# Side-chain replacements in a minibinder against a Motilibacter hydrolase

The target is an alpha/beta hydrolase family protein from Motilibacter peucedani, possibly a single domain of it. Its site comprises an exposed strand and the surrounding loops and helices. All structures and binding outcomes described here came from computation, and none was measured.

Target sequence: MVSAVDERVTVLVLAGCGTGTLVRVAAWDPDVSTAYLQWLDRYDPGHFLPSTQSRRLLLQHGSRDEVISREESLALRRLRADSDWREYDCGHGLETPAPRGDRRTLLVEELLRG

Starting 74-residue binder: RKVRVAVFREPAGPDDPAAGPGPPPDPETGRFYGPAPVDVDRPSPESLERILEQFGPTEDDRAELRALIRRYLQ

A model of the two together, with the target as the first chain:
Amino acid sequence: MVSAVDERVTVLVLAGCGTGTLVRVAAWDPDVSTAYLQWLDRYDPGHFLPSTQSRRLLLQHGSRDEVISREESLALRRLRADSDWREYDCGHGLETPAPRGDRRTLLVEELLRG
Amino acid sequence: RKVRVAVFREPAGPDDPAAGPGPPPDPETGRFYGPAPVDVDRPSPESLERILEQFGPTEDDRAELRALIRRYLQ
Repeated sequence: MVSAVDERVTVLVLAGCGTGTLVRVAAWDPDVSTAYLQWLDRYDPGHFLPSTQSRRLLLQHGSRDEVISREESLALRRLRADSDWREYDCGHGLETPAPRGDRRTLLVEELLRG
Repeated sequence: RKVRVAVFREPAGPDDPAAGPGPPPDPETGRFYGPAPVDVDRPSPESLERILEQFGPTEDDRAELRALIRRYLQ
């Protein structure tokens, strides 16, 4: 498996994601094993995003996100130039109507594309 | 024609159920953080609910999206 994300995923949303998943996990648990981090590496968005083949990629960042910095979020955009990056007035949860509505619109567009 | 969707969110901290360093994922199944990808072509009741939660901001939007998915599957 080259990526934790199935190669056939056509609509991919990274909501509140960055490039530093392993660094954050290691900071939260300094005793975390190397074996666990090696396993987790393939689920880091910074690691798997270049190998994804999704037709639609939406990157959502909350302007008040205390987990993922804006710079980290923008770093993901550089890995897929065809991505759509958007910022919202919310925190890390991205569960307010605006980001949820954008996810809905994206899915509807893909369902109607055929 | 297939539409398969995934929404990923990084865990907010060590206490977030989606995060490590809790119990490790099953190494044989390769469980990942965030919601599992959902195949819109063959949704289970559970996976359809995940689509509606992640993509439908209101009950009216969820009802409309459910109807669209049903038409897509025909």

A script chose the replacements, applying each set to the current lead, initially the starting design. Residues are the binder's unless assigned to the target.

## The binder's helices and nearby loops

Step 1, p.Ala12Val/p.Gln54Arg/p.Leu68Phe, was predicted to bind far worse. Loop residue Ala12 had grazed target Trp28, Val67 and His92, the backbone of Gln54 (first helix) had hydrogen-bonded to target Arg103, and Leu68 (second helix) had rested on target Val108. The variant could not be placed reliably, leaving charge repulsion from Arg54 as only a conjecture.

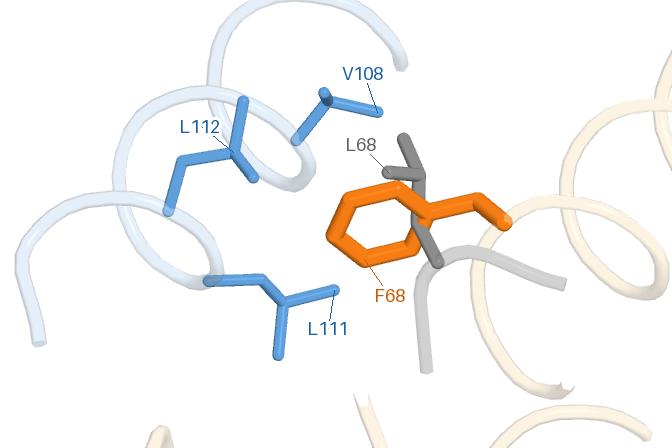
The p.Leu68Phe replacement near target Val108, Leu111 and Leu112, with the old side chain gray, the new one orange and target residues blue. Each close-up shows one of several predicted models, with close polar atoms joined by dashes; the discussion ignores those that don't recur across predictions.

With p.Lys2Ser/p.Gly56Tyr/p.Leu65Val in step 2, predicted affinity fell steeply. Loop residues Lys2 and Gly56 had only brushed target Thr10 and Arg100, respectively, while Leu65 (second helix) had met target Leu107. Tyrosine may have crowded the loop, but no dependable binding geometry emerged.

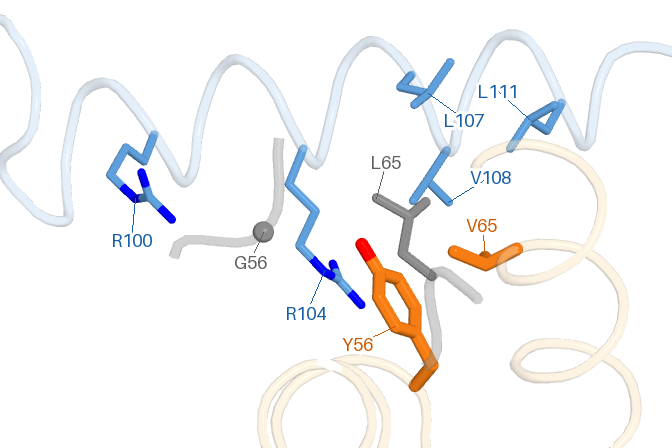
The p.Leu65Val/p.Gly56Tyr replacements, overlaid on the earlier design's pose, near target Arg100, Arg104 and Leu107.

Step 3, p.Arg9Ser/p.Phe55Trp/p.Leu68Phe, scored far below the current lead. In the loop after the binder's strand, Ser9 hydrogen-bonded to the backbone of target Ala15 but lacked the arginine's salt bridge to target Glu95 and its contacts with His92 and Gly93. Trp55 (first helix) gained target Val11 and Val13 while leaving Arg104, and Phe68 lay against target Leu111 instead of Val108. The larger rings may have disturbed the helices' fit.

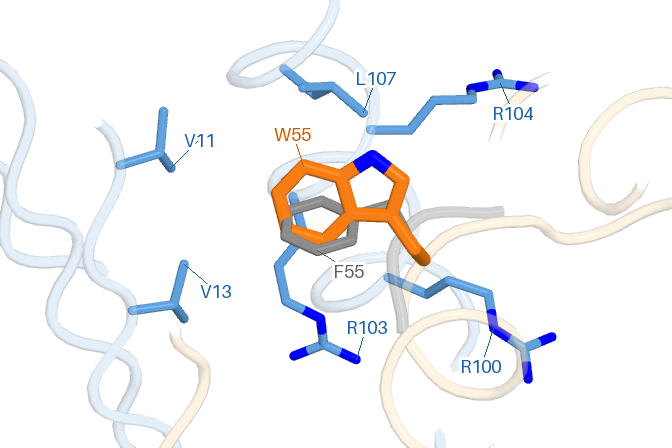
The p.Phe55Trp replacement among target Val11, Val13, Arg103, Arg104 and Leu107.

In step 4, p.Lys2Thr/p.Arg62Tyr/p.Glu64Ala was predicted to be severely damaging. Lys2 had been peripheral. On the second helix, Arg62 had sat near the like-charged target Arg100, and Glu64 had paired with target Arg104. Losing that salt bridge plausibly hurt, though the variant's position was too uncertain to tell.

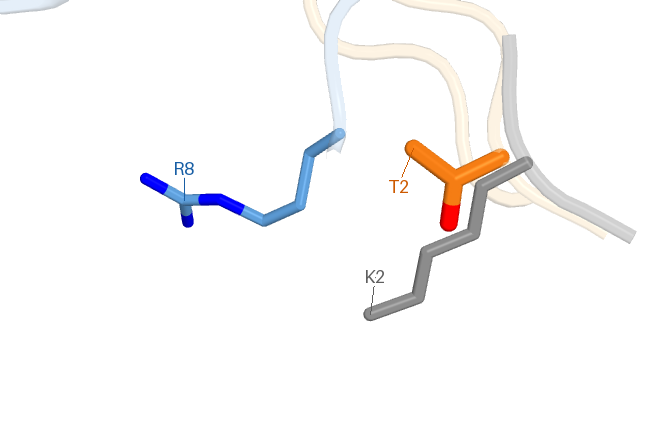
The p.Lys2Thr replacement beside target Arg8.

## The strand and the loop that follows it

Predicted affinity was lower for p.Glu10Val/p.Ala12Ile/p.Gly13Leu in step 5. Glu10 had formed a salt bridge with target Arg24 and hydrogen bonds to target Thr21 and the Gly18 backbone. Nonpolar Val10 lost these, keeping only contacts with target Cys17 and His92. Ile12 settled against target Val67 and His92, and Leu13, like the glycine, skimmed target Trp28. The added packing apparently could not replace the polar network.

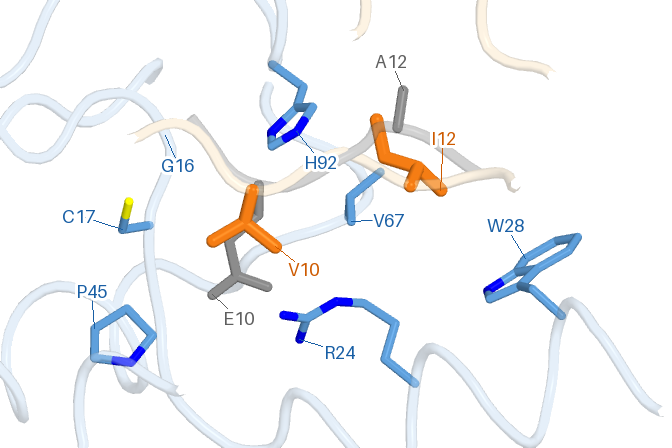
The p.Glu10Val/p.Ala12Ile replacements near target Cys17, Arg24, Val67 and His92.

Step 6, p.Glu10Trp/p.Pro11Arg/p.Pro57Ile, was predicted to bind much worse. Besides the carboxylate, it removed Pro11 from target Trp28 and the interhelical Pro57 from target Pro97, Arg100, Gly101 and Arg104. Prolines also stiffen loops, so shape may have suffered, but no trustworthy complex was obtained.

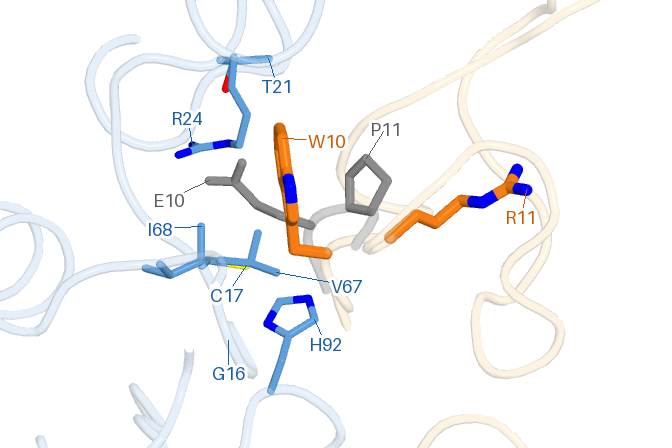
The p.Glu10Trp/p.Pro11Arg replacements near target Cys17, Thr21, Arg24 and His92.

Step 7, p.Arg1Glu/p.Glu10Asp/p.Pro11Gly, also lowered predicted affinity sharply. Terminal Arg1 had lain near target Arg55 and Arg113, where an acid might seem suitable. However, the shorter Asp10 may not have reached the glutamate's partners, and Gly11 offered target Trp28 no ring. Without a reliable placement, these remained inferences.

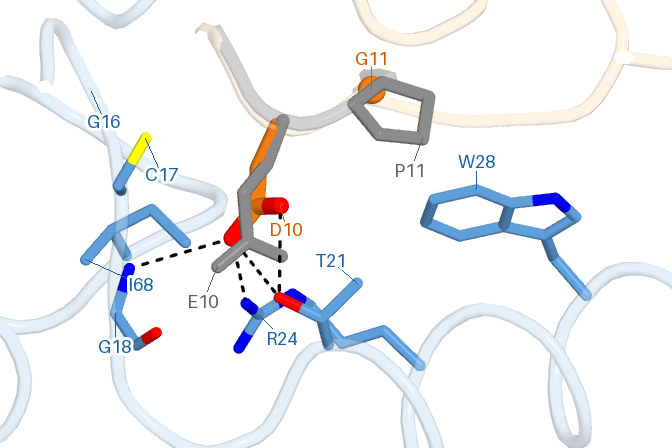
The p.Glu10Asp/p.Pro11Gly replacements near target Gly18, Thr21, Arg24 and Trp28.

The step 8 variant, p.Arg4Phe/p.Gln54Thr/p.Leu65Met, scored well below the current lead. Phe4 kept the strand's backbone pairing with target Thr10 and Val11 but forfeited a salt bridge to target Asp6. Thr54 lost hold of target Arg103, and the unchanged Arg9 left target Glu95. These losses may have outweighed the added contact of Met65 with target Arg104.

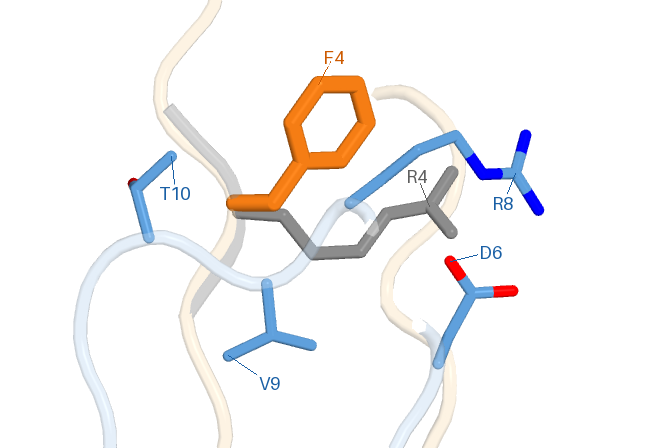
The p.Arg4Phe replacement beside target Asp6, Arg8, Val9 and Thr10.

## The hydrophobic patches and the strand edge

Step 9, p.Gly34Val/p.Leu68Ala/p.Tyr72Phe, was predicted to bind better and became the current lead. Loop residue Gly34 had made no lasting contact, whereas Val34 leaned on target Tyr43. On the second helix, Ala68 still touched target Val108, and Phe72 still covered target Leu111. Arg4 switched its salt bridge from target Asp6 to Glu7. New nonpolar contact and a less bulky helix face may both have helped, but no replacement was tested alone.

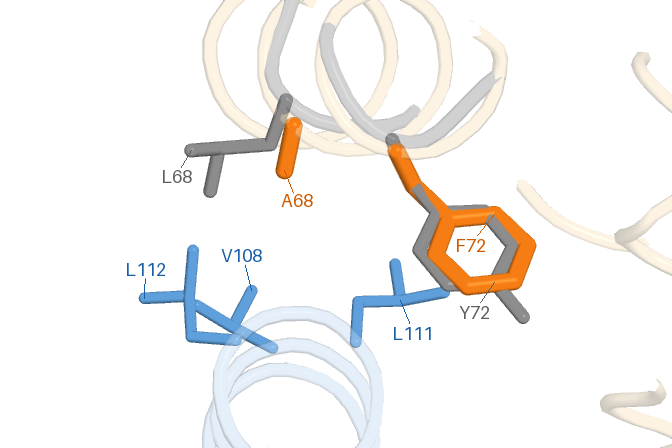
The p.Leu68Ala/p.Tyr72Phe replacements near target Val108, Leu111 and Leu112.

Predicted affinity dropped far below the new lead's with p.Arg4Lys/p.Val5Ala/p.Ile69Val in step 10. Lys4 paired with target Asp6 instead of Glu7 and approached the like-charged Arg8. Ala5 (strand) still met target Val11, and Val69 (second helix) still grazed target Leu111. Arg1 lost its bonds to target Glu110 and Leu111. Smaller side chains may have loosened the packing, although the contacts explained the large drop poorly.

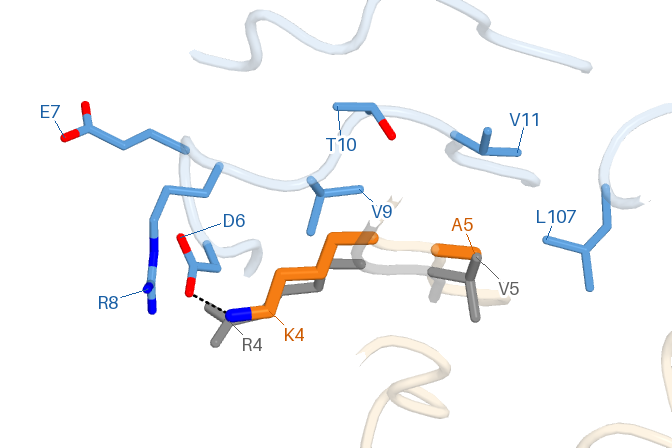
The p.Arg4Lys/p.Val5Ala replacements near target Asp6, Glu7, Arg8 and Val11.

In step 11, p.Ala12Phe/p.Gly13Leu/p.Phe32Ile was predicted to be highly damaging. Phe12 merely skimmed target Trp28, and Leu13 found no steady partner. In the current lead, loop residue Phe32 had nestled against target Tyr36 and Leu40, with a backbone hydrogen bond to Tyr36. Ile32 only brushed Tyr36, so added bulk at 12 and 13 seemingly bought nothing to offset the lost ring.

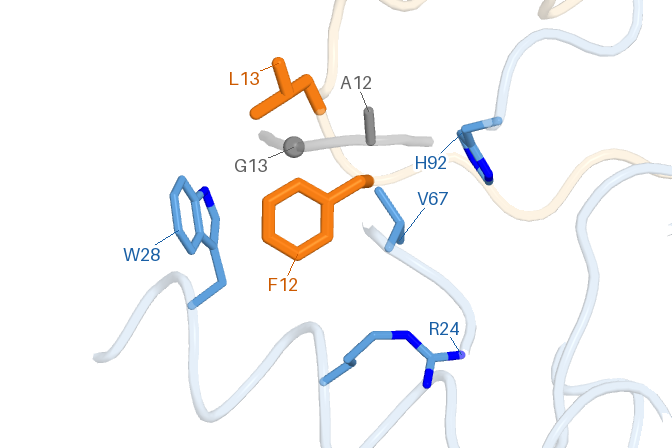
The p.Ala12Phe/p.Gly13Leu replacements near target Trp28, Val67 and His92.

## The arginine-rich helix and the long loop

Step 12, p.Gln54Leu/p.Gly56Ala/p.Phe72Tyr, left predicted affinity about unchanged and was not carried forward. Leu54 preserved the hydrogen bond to target Arg103, as a backbone interaction would allow. Ala56 added a backbone bond to target Arg100, and Tyr72 stayed on target Leu111. Arg1 lost its links to target Glu110 and Leu111, perhaps cancelling any gain.

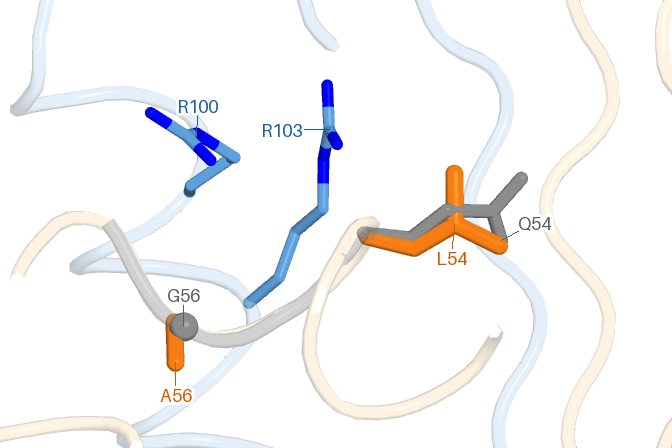
The p.Gln54Leu/p.Gly56Ala replacements beside target Arg100 and Arg103.

Step 13, p.Val3Ala/p.Arg9Phe/p.Pro14Val, was predicted to bind far worse. Just before the strand, Ala3 hardly reached target Leu111, which the valine had covered. Loop residue Val14 gave up the proline's contact with target Trp28. Phe9 kept target Ala15 and gained Arg103, apparently too little to make up for the weakened nonpolar contacts.

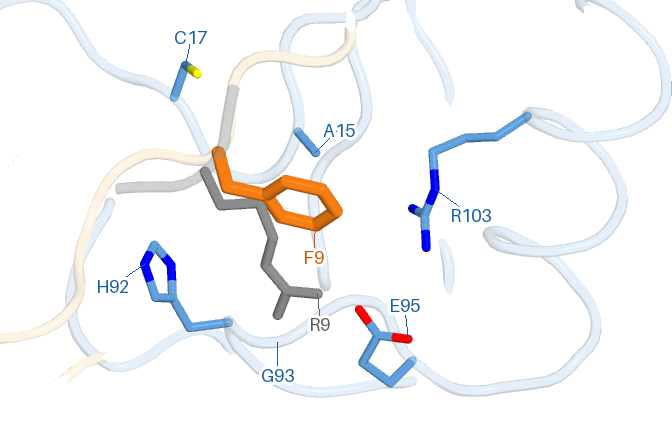
The p.Arg9Phe replacement near target Ala15, His92, Glu95 and Arg103.

For p.Gly13Ser/p.Val34Pro/p.Pro43Val, step 14, predicted affinity was much lower. Local contacts did not explain this: Ser13 still skimmed target Trp28, Pro34 still met target Tyr43, and loop position 43 of the binder remained without a steady partner. Moving prolines and removing a glycine may have altered the backbone's preferred shape.

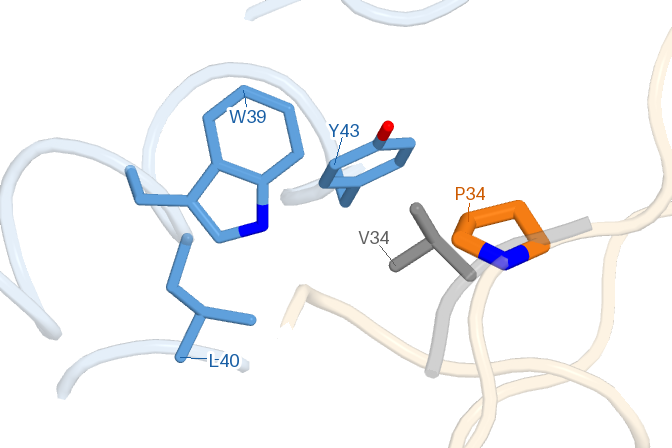
The p.Val34Pro replacement beside target Trp39, Leu40 and Tyr43.

Predicted affinity rose in step 15 with p.Ala19Leu/p.Pro23Arg/p.Gln54Glu, which became the current lead. In the long loop, Leu19 reached target Trp28, where the alanine had made no stable contact, while Arg23 abandoned the proline's contacts with target Trp39 and Tyr43. Glu54 kept the backbone bond to target Arg103 and added a salt bridge to it. Covering an aromatic ring and pairing a positive charge were both plausible, unseparated contributions.

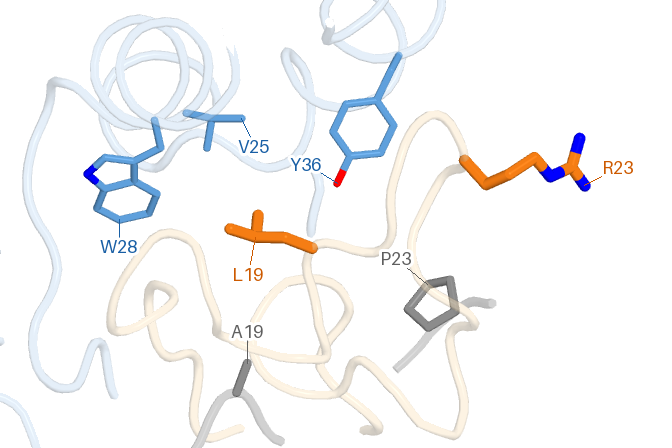
The p.Pro23Arg/p.Ala19Leu replacements near target Val25, Trp28 and Tyr36, with the old binder overlaid on the new pose.

Step 16, p.Lys2Arg/p.Thr29Gly/p.Gly56Ala, was predicted to be tolerated, scoring about level with the current lead, and was not retained. Arg2 only brushed target Arg8 and Thr10, and loop position 29 stayed uninvolved. Ala56 again bonded through its backbone to target Arg100, possibly offset by Val34 leaving target Tyr43 and Leu65 leaving target Arg104.

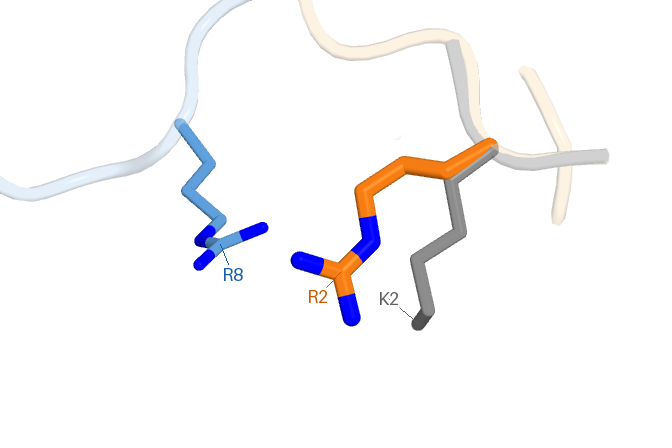
The p.Lys2Arg replacement beside target Arg8.

Step 17, p.Gly13Ser/p.Glu54Gln/p.Phe72Tyr, scored below the current lead. Ser13 and Tyr72 kept their predecessors' contacts with target Trp28 and Leu111, respectively, but neutral Gln54 lost the salt bridge to target Arg103, and Ala68 slipped off target Val108. This was consistent with a benefit from Glu54, without isolating it.

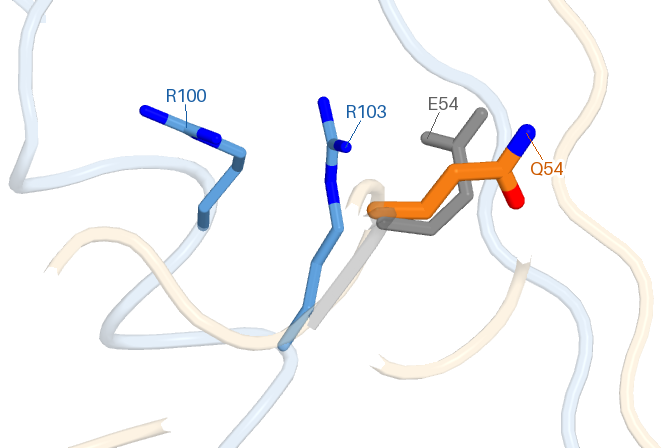
The p.Glu54Gln replacement beside target Arg100 and Arg103.

## The whole interface

The best design came from step 15 and carried p.Ala19Leu/p.Pro23Arg/p.Gly34Val/p.Gln54Glu/p.Leu68Ala/p.Tyr72Phe. It was predicted to bind far better than the starting design, with a confidently modelled interface.

Final binder: RKVRVAVFREPAGPDDPALGPGRPPDPETGRFYVPAPVDVDRPSPESLERILEEFGPTEDDRAELRAAIRRFLQ

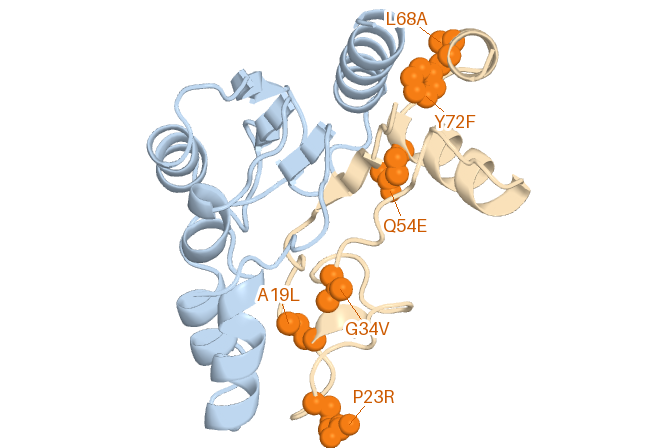
The final complex, with the target pale blue, the binder pale orange and side chains differing from the start as orange spheres.

Because replacements came in groups, preferences for single positions were inferred. The predictions favored a strand at binder positions 4 to 8, paired with target Thr10, Val11, Val13 and Ala15, with Phe8 against target Leu14, Cys17, Pro45 and Phe48. They favored acids facing the target's arginines: Glu10 at Arg24, Glu54 at Arg103, and Asp61 and Glu64 at Arg104.

Nonpolar side chains suited the remaining surfaces. Pro11, Pro14 and Leu19 met target Trp28, Tyr33 and Val34 met target Tyr43, and Pro57 met target Pro97. Phe55 and Leu65 covered target Leu107, a small Ala68 sufficed at target Val108, and Val3 and Phe72 covered target Leu111.

The predictions disfavored sets that replaced Glu10, even with aspartate, removed Pro11, Pro14 or Pro57, trimmed Val3 or Val5, enlarged positions 12, 13 or 68, or placed arginine at 54, next to target Arg103.